Nanobody mutations against the bacterial ribosomal silencing factor RsfS

The nanobody covers a surface of RsfS where strands, loops and helical residues meet. Aromatic and aliphatic side chains make up much of this patch, with charged and polar groups among them. All structures and binding outcomes described here come from computer prediction, not from measurement.

Target sequence: MEARKKALLAARLAEERKAEDVVVLDMRKVANFCDYFVICSAASQRRAAAIAELIEETFDQHGLVLKSVEGKREGVWILLDYSDIVIHIFFKDVRDYYSLDRLWADAKKVNVRGSRKTTPVTP

Starting nanobody (VHH): QLQLVESGGGLVQAGGSMRLSCAASGTIGNRAIGWHRQAPGKQRELVAKILRSLGNYDDSVKGRFTISRDNTKNTVYLQMNSLKVEDTAVYYCAAWDNDKGEFAYWGQGTQVTVSS

The two are predicted to dock like this:
Amino acid sequence: MEARKKALLAARLAEERKAEDVVVLDMRKVANFCDYFVICSAASQRRAAAIAELIEETFDQHGLVLKSVEGKREGVWILLDYSDIVIHIFFKDVRDYYSLDRLWADAKKVNVRGSRKTTPVTP
Amino acid sequence: QLQLVESGGGLVQAGGSMRLSCAASGTIGNRAIGWHRQAPGKQRELVAKILRSLGNYDDSVKGRFTISRDNTKNTVYLQMNSLKVEDTAVYYCAAWDNDKGEFAYWGQGTQVTVSS
Repeated sequence: MEARKKALLAARLAEERKAEDVVVLDMRKVANFCDYFVICSAASQRRAAAIAELIEETFDQHGLVLKSVEGKREGVWILLDYSDIVIHIFFKDVRDYYSLDRLWADAKKVNVRGSRKTTPVTP
Repeated sequence: QLQLVESGGGLVQAGGSMRLSCAASGTIGNRAIGWHRQAPGKQRELVAKILRSLGNYDDSVKGRFTISRDNTKNTVYLQMNSLKVEDTAVYYCAAWDNDKGEFAYWGQGTQVTVSS
């Protein structure tokens, strides 16, 4: 499975498990350890763990190999490393504190729902 | 207040190796740590950064430099191999200030000089 497809699948699974603020970053021009970040927030530490479990189960069913896991026991910042993609699941209270979007500011956002973003109608 | 102190710099011949250390006075935690360098008359540039287990490198040093951390010693390292004259600079470590969205807590720096 291509890295972009894996990232979008992870984003969709996170949304199914009620993750908030789901973002996919194209890391290919700014990092040399993966192709995409998937970043999301969970309303509780228990929900962060539940999101990680759904992604791990679904990815295992697709034969995708988990390289490493960090922070899963605590559920404050869970990192799932699938080599070409890295998934970050934050308890929502710490998402803005760590602000990966700012640390990786040159990474471009990927449109999670097809070819365009949902925007409000201009008044 | 987090304080960072660099060590390990000095004079080395081109093609040689050197390891820099960045020791922290308090826990680094989940902060990103970056190694930066400033050559005379140049702007300071990020050469490597580490976030948790994820290390990233500027293209000019990729394959030659390795950033790592030892949480038991509260220390971040920069292993520099295949050194070039162009690597001559003062090297600084800094921690990402999550509130400001920029690197902060800069040390005094350590001089690395690569002779041909």

Numbering runs sequentially along each chain and follows no antibody scheme. Every mutation is in the binder, and each variant is built from and compared with the baseline, the best design so far.

1. What happens when CDR3 takes W96H, N98E and G101K together? Prediction: Computed binding goes down, and the baseline stays. Binder W96 rests against target R102 and L103, whereas histidine finds no steady partner. E98 keeps the asparagine's packing on target Y97 and Y98. K101 adds hydrogen bonds to target S99 and the backbone of D96 and Y97. These bonds may not repay the lost tryptophan packing, though the three effects cannot be separated.

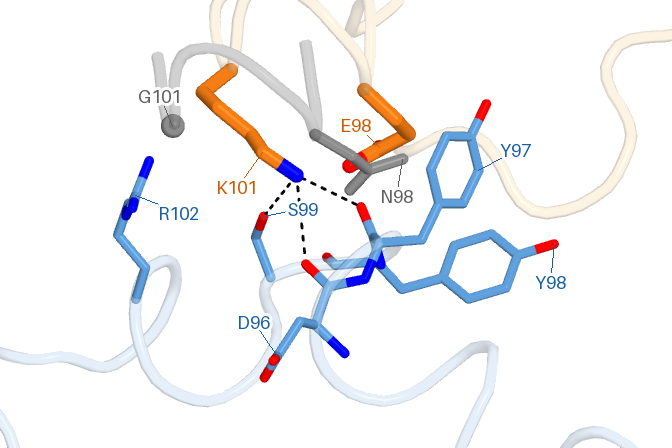
N98E and G101K beside target D96, Y97, Y98, S99 and R102, with old side chains gray, new ones orange and target residues blue. Here and below, any dashes link polar atoms that lie close in one sampled model; the text goes by what most predictions agree on, which may be fewer bonds.

2. How does the combination of N56V, N98L and D99W fare? Prediction: It brings a large predicted loss and is dropped. In the baseline, N56 of CDR2 hydrogen-bonds to the backbone of target V30 and N32, which a valine side chain cannot do. The other two mutations make polar CDR3 positions near target Y97 hydrophobic. The variant cannot be placed reliably on the target, so the cause remains open.

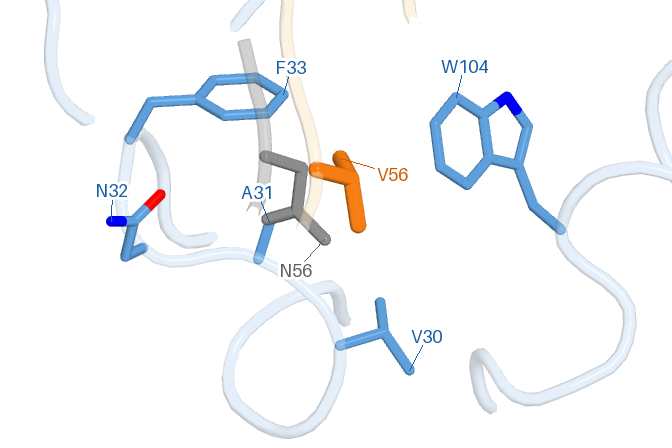
N56V with target V30, A31, N32, F33 and W104.

3. What does N30F do in CDR1? Prediction: It is predicted to be helpful, and it enters the baseline. Both asparagine and phenylalanine lie against target W77 and Y98. The partners are unchanged, but a phenyl ring probably suits these aromatic side chains better than a small polar amide does.

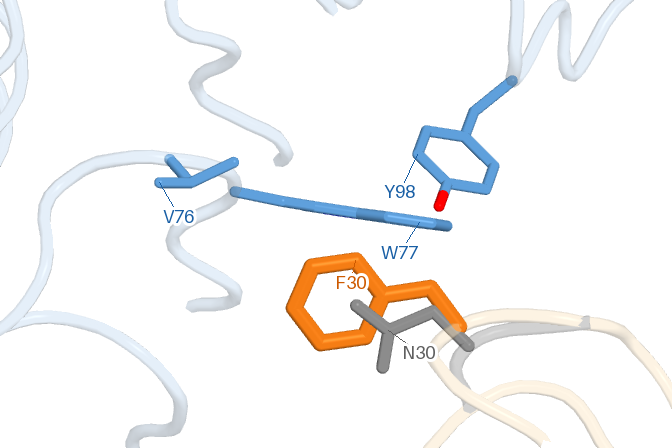
N30F with target V76, W77 and Y98.

4. What follows from S53R, N56S and K100E? Prediction: The variant is expected to be a much weaker binder and is set aside. R53 replaces the serine's hydrogen bond to target E70 with a salt bridge, and E100 retains a backbone bond to target R102. S56 still touches target A31 and W104 but loses F33 and the bonds to V30 and N32. Backbone bonds from binder Y57 to target N32 and from binder N98 to target R102 also disappear. These losses plausibly outweigh the new salt bridge.

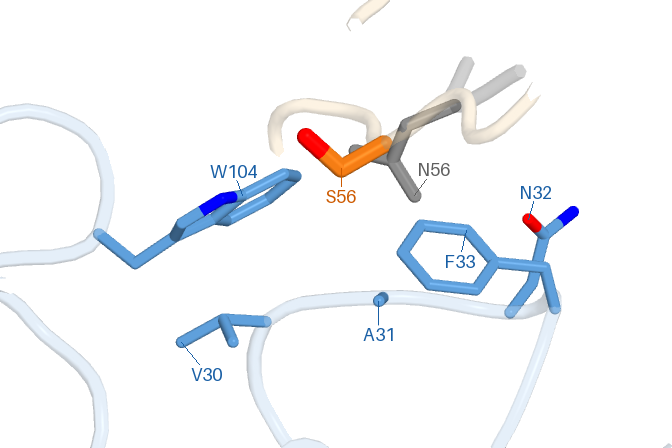
N56S with target V30, A31, N32, F33 and W104.

5. What is the effect of W96H alone? Prediction: Computed binding goes down sharply, so the baseline is unchanged. Tryptophan spans target R102 and L103, while the smaller histidine reaches only L103, and binder K100 loses its backbone bond to R102. New hydrogen bonds from binder R31 and N98 to target Y97 apparently fail to compensate. In this setting, CDR3 seems to depend on the large ring.

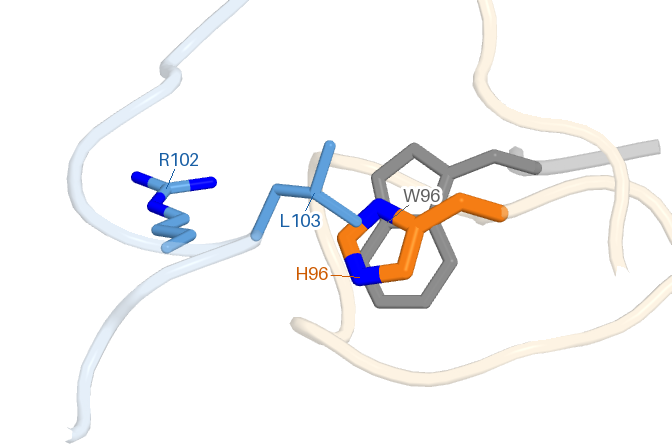
W96H with target R102 and L103.

6. How do A32L, K49L and N56I affect the design? Prediction: Together they are predicted to be very harmful, and none is kept. In the baseline, binder A32 touches target L103, K49 bonds to that residue's backbone, and N56 bonds to the backbone of target V30 and N32. Aliphatic side chains cannot make those bonds, and leucine may crowd the alanine's space. With no dependable model of this complex, both explanations are tentative.

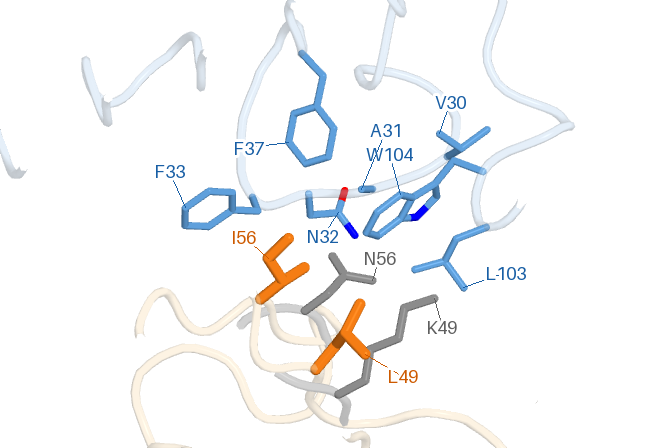
N56I and K49L with target V30, A31, N32, F33, F37, L103 and W104.

7. What comes of combining I33M, W96H and N98W? Prediction: The result is a predicted gain, and all three join the baseline. W98 keeps the asparagine's packing partners, target Y97 and Y98, and extends to W77 and L103. Binder D99 gains packing and a hydrogen bond with target Y97. H96 only grazes target L103, M33 makes no steady contact, and a few backbone hydrogen bonds are lost. Since W96H alone is unfavorable, the new tryptophan probably compensates by covering the hydrophobic patch, although an indirect contribution from M33 cannot be excluded.

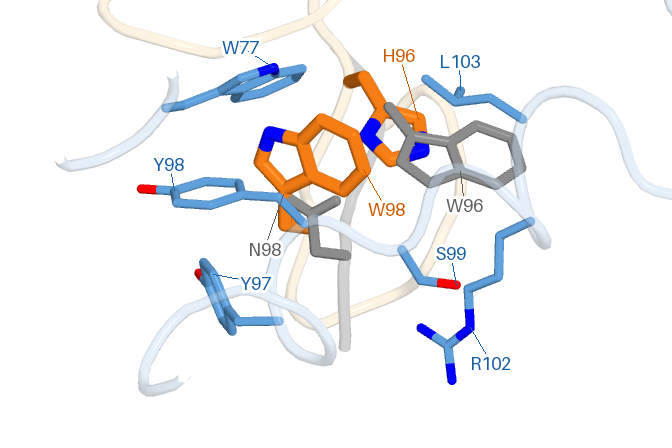
N98W and W96H with target W77, Y97, Y98, S99, R102 and L103.

8. Where do F30N, R52L and H96F take the design? Prediction: Computed binding goes far down, and the baseline holds. F30N undoes the gain of variant 3. R52L removes an arginine that forms a salt bridge with target E70, bonds to the backbone of W77 and lies against W77 and L79. H96F changes the ring near target L103. The first two mutations are plausible causes, but the variant has no reliable binding geometry to check them against.

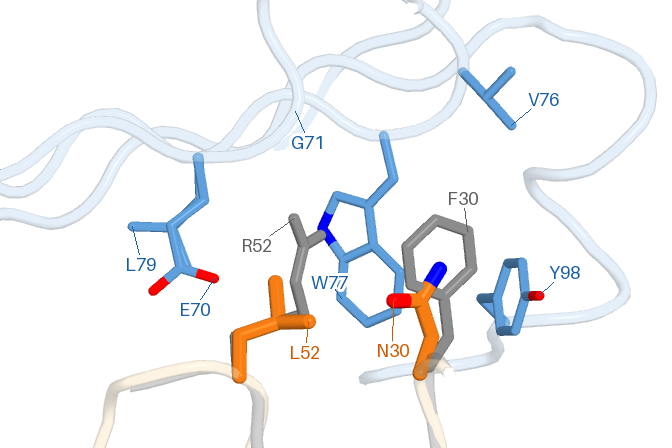
R52L and F30N with target E70, G71, V76, W77, L79 and Y98.

9. How does G101N in CDR3 turn out? Prediction: This variant is expected to be a stronger binder and becomes the baseline. Glycine hardly reaches target R102, whereas asparagine settles against it. The added packing may explain the gain, which comes even though binder D99 loses its hydrogen bond to target Y97.

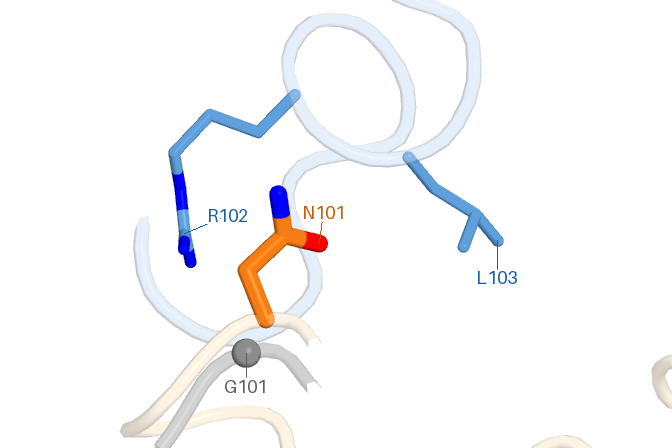
G101N with target R102 and L103.

10. What does H96P do? Prediction: A large predicted loss follows, so histidine stays. In the baseline, H96 leans on target L103, but the proline variant has no trustworthy placement. Proline restricts the backbone and lacks an amide hydrogen, so it may distort the base of CDR3 and displace binder W98.

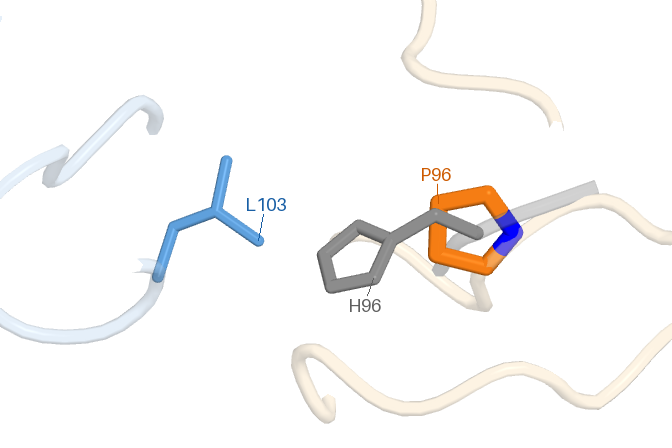
H96P near target L103, with the variant laid onto the earlier design's pose.

11. What is the result of E102D? Prediction: It is predicted to be harmless but brings no clear gain, and the baseline keeps glutamate. Neither acidic side chain makes lasting contact with the target, which probably explains why shortening it matters little. Binder N56 picks up a contact with target W104 without evident benefit.

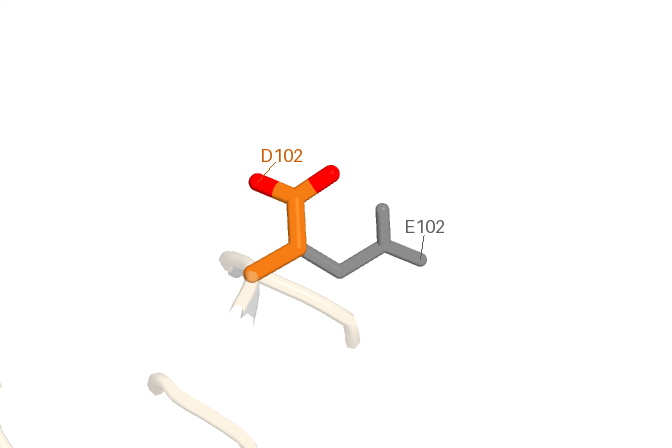
E102D, with no target residue close enough to be drawn.

12. How does the design respond to W98D? Prediction: Computed binding goes down steeply, and the mutation is discarded. Tryptophan contacts target W77, Y97, Y98 and L103. Aspartate packs against Y97 alone, although the backbone bond to target R102 survives. A short, charged side chain seems a poor cover for this broad, largely nonpolar patch.

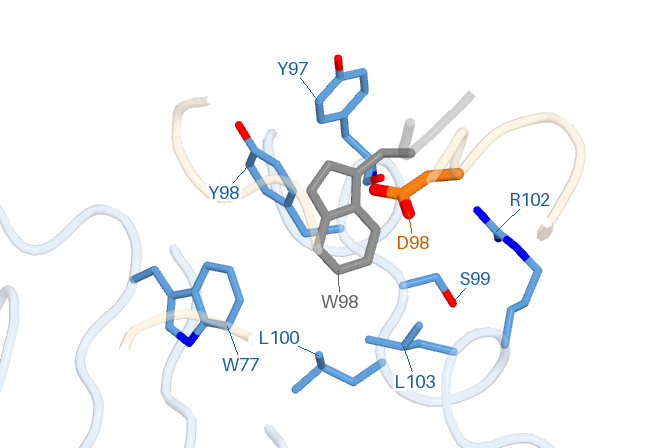
W98D with target W77, Y97, Y98, S99, L100, R102 and L103.

13. What happens with L54N in CDR2? Prediction: It is predicted to be very harmful, and leucine is retained. L54 sits among target F33, F37, L79 and V86. Asparagine keeps only F33 from this group and adds a hydrogen bond to target D81. The two side chains are similar in size, which suggests that hydrophobic packing is worth more here than the polar bond.

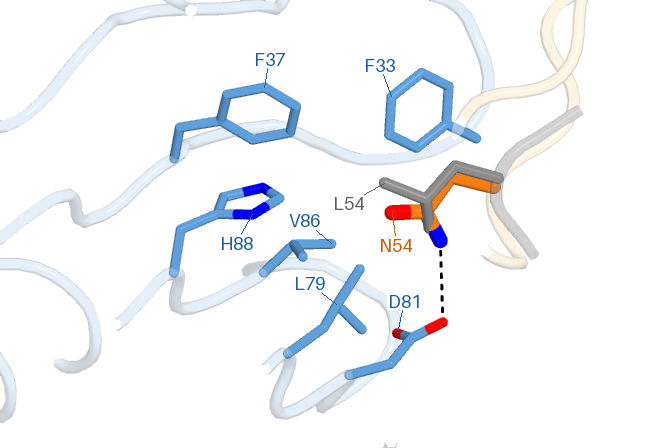
L54N with target F33, F37, L79, D81, V86 and H88.

14. How does W98R compare with the baseline? Prediction: The variant is expected to be a far weaker binder and is not carried forward. Of the tryptophan's target partners, arginine keeps only Y97, giving up W77, Y98, L103 and the backbone bond to R102. Binder D99 also loses its packing on target Y97. With both charges faring badly, the site appears to favor a broad aromatic surface.

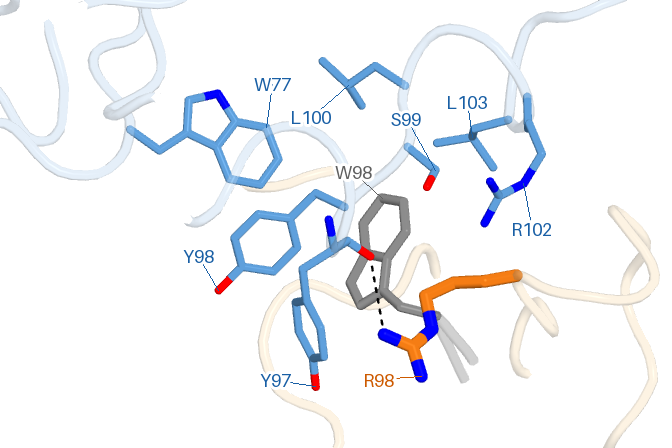
W98R with target W77, Y97, Y98, S99, L100, R102 and L103.

15. What does N56G change? Prediction: It gives a predicted loss, so asparagine remains. N56 lies against target A31 and F33 and bonds to the backbone of N32, while glycine merely brushes N32 and F33. Binder L51 also loses contact with target L103. This single mutation supports the idea that replacing N56 contributes to the losses in variants 2, 4 and 6.

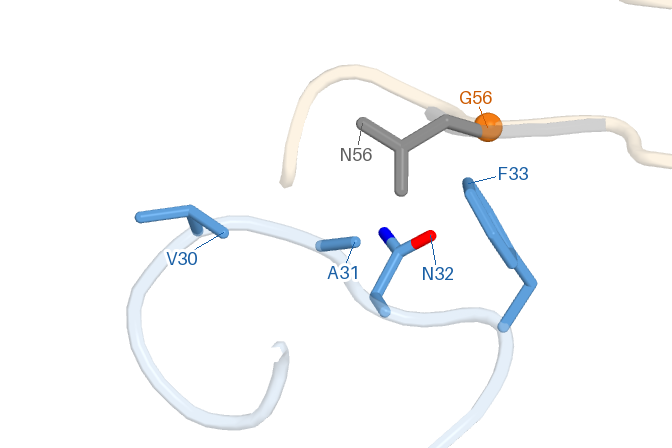
N56G with target V30, A31, N32 and F33.

16. What is the effect of L54W? Prediction: Computed binding goes down by a wide margin, and the baseline stands. Tryptophan is hydrophobic, but it may be too bulky for the space leucine occupies among target F33, F37, L79 and V86. The variant's position on the target is uncertain, so crowding is only an inference.

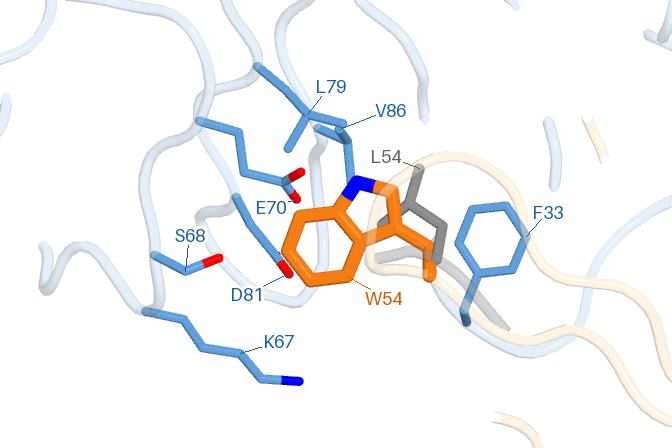
L54W laid onto the earlier design's pose, with target F33, K67, S68, E70, L79, D81 and V86.

The best design overall is variant 9, which carries N30F, I33M, W96H, N98W and G101N. It is expected to be a much stronger binder than the starting nanobody, and its interface is modelled with confidence.

Final sequence: QLQLVESGGGLVQAGGSMRLSCAASGTIGFRAMGWHRQAPGKQRELVAKILRSLGNYDDSVKGRFTISRDNTKNTVYLQMNSLKVEDTAVYYCAAHDWDKNEFAYWGQGTQVTVSS

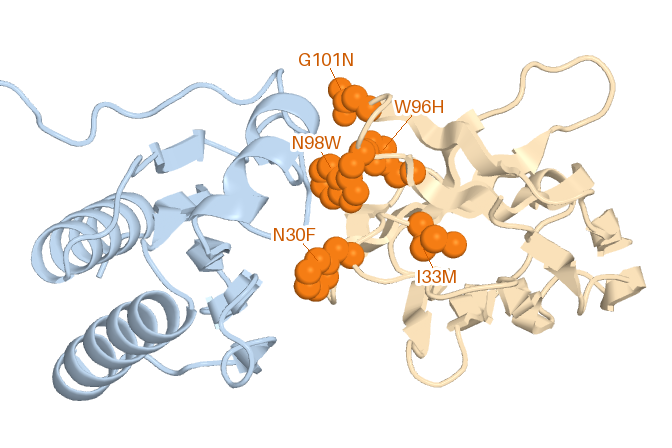
The whole final complex, with the target pale blue, the binder pale orange and side chains that differ from the start as orange spheres.

Against this target, the predictions favor aromatic side chains over the patch formed by target W77, Y97, Y98 and L103. Phenylalanine at binder position 30 and tryptophan at 98 supply them, while asparagine at 101 adds packing on target R102. Histidine in place of binder W96 is accepted only in designs that also carry W98 and M33.

In CDR2, the predictions favor a medium-sized hydrophobic residue, leucine, at position 54, and asparagine at 56 to bond with the target backbone at N32. Binder R52 and S53 provide charged and polar partners for target E70, and binder K49 lies against target W104, although none of these three is tested alone.

The changes to avoid, by the same predictions, are a charge at binder position 98, a polar or oversized residue at 54, proline at 96 and removal of the amide at 56. In these variants, a new hydrogen bond does not appear to make up for lost hydrophobic packing.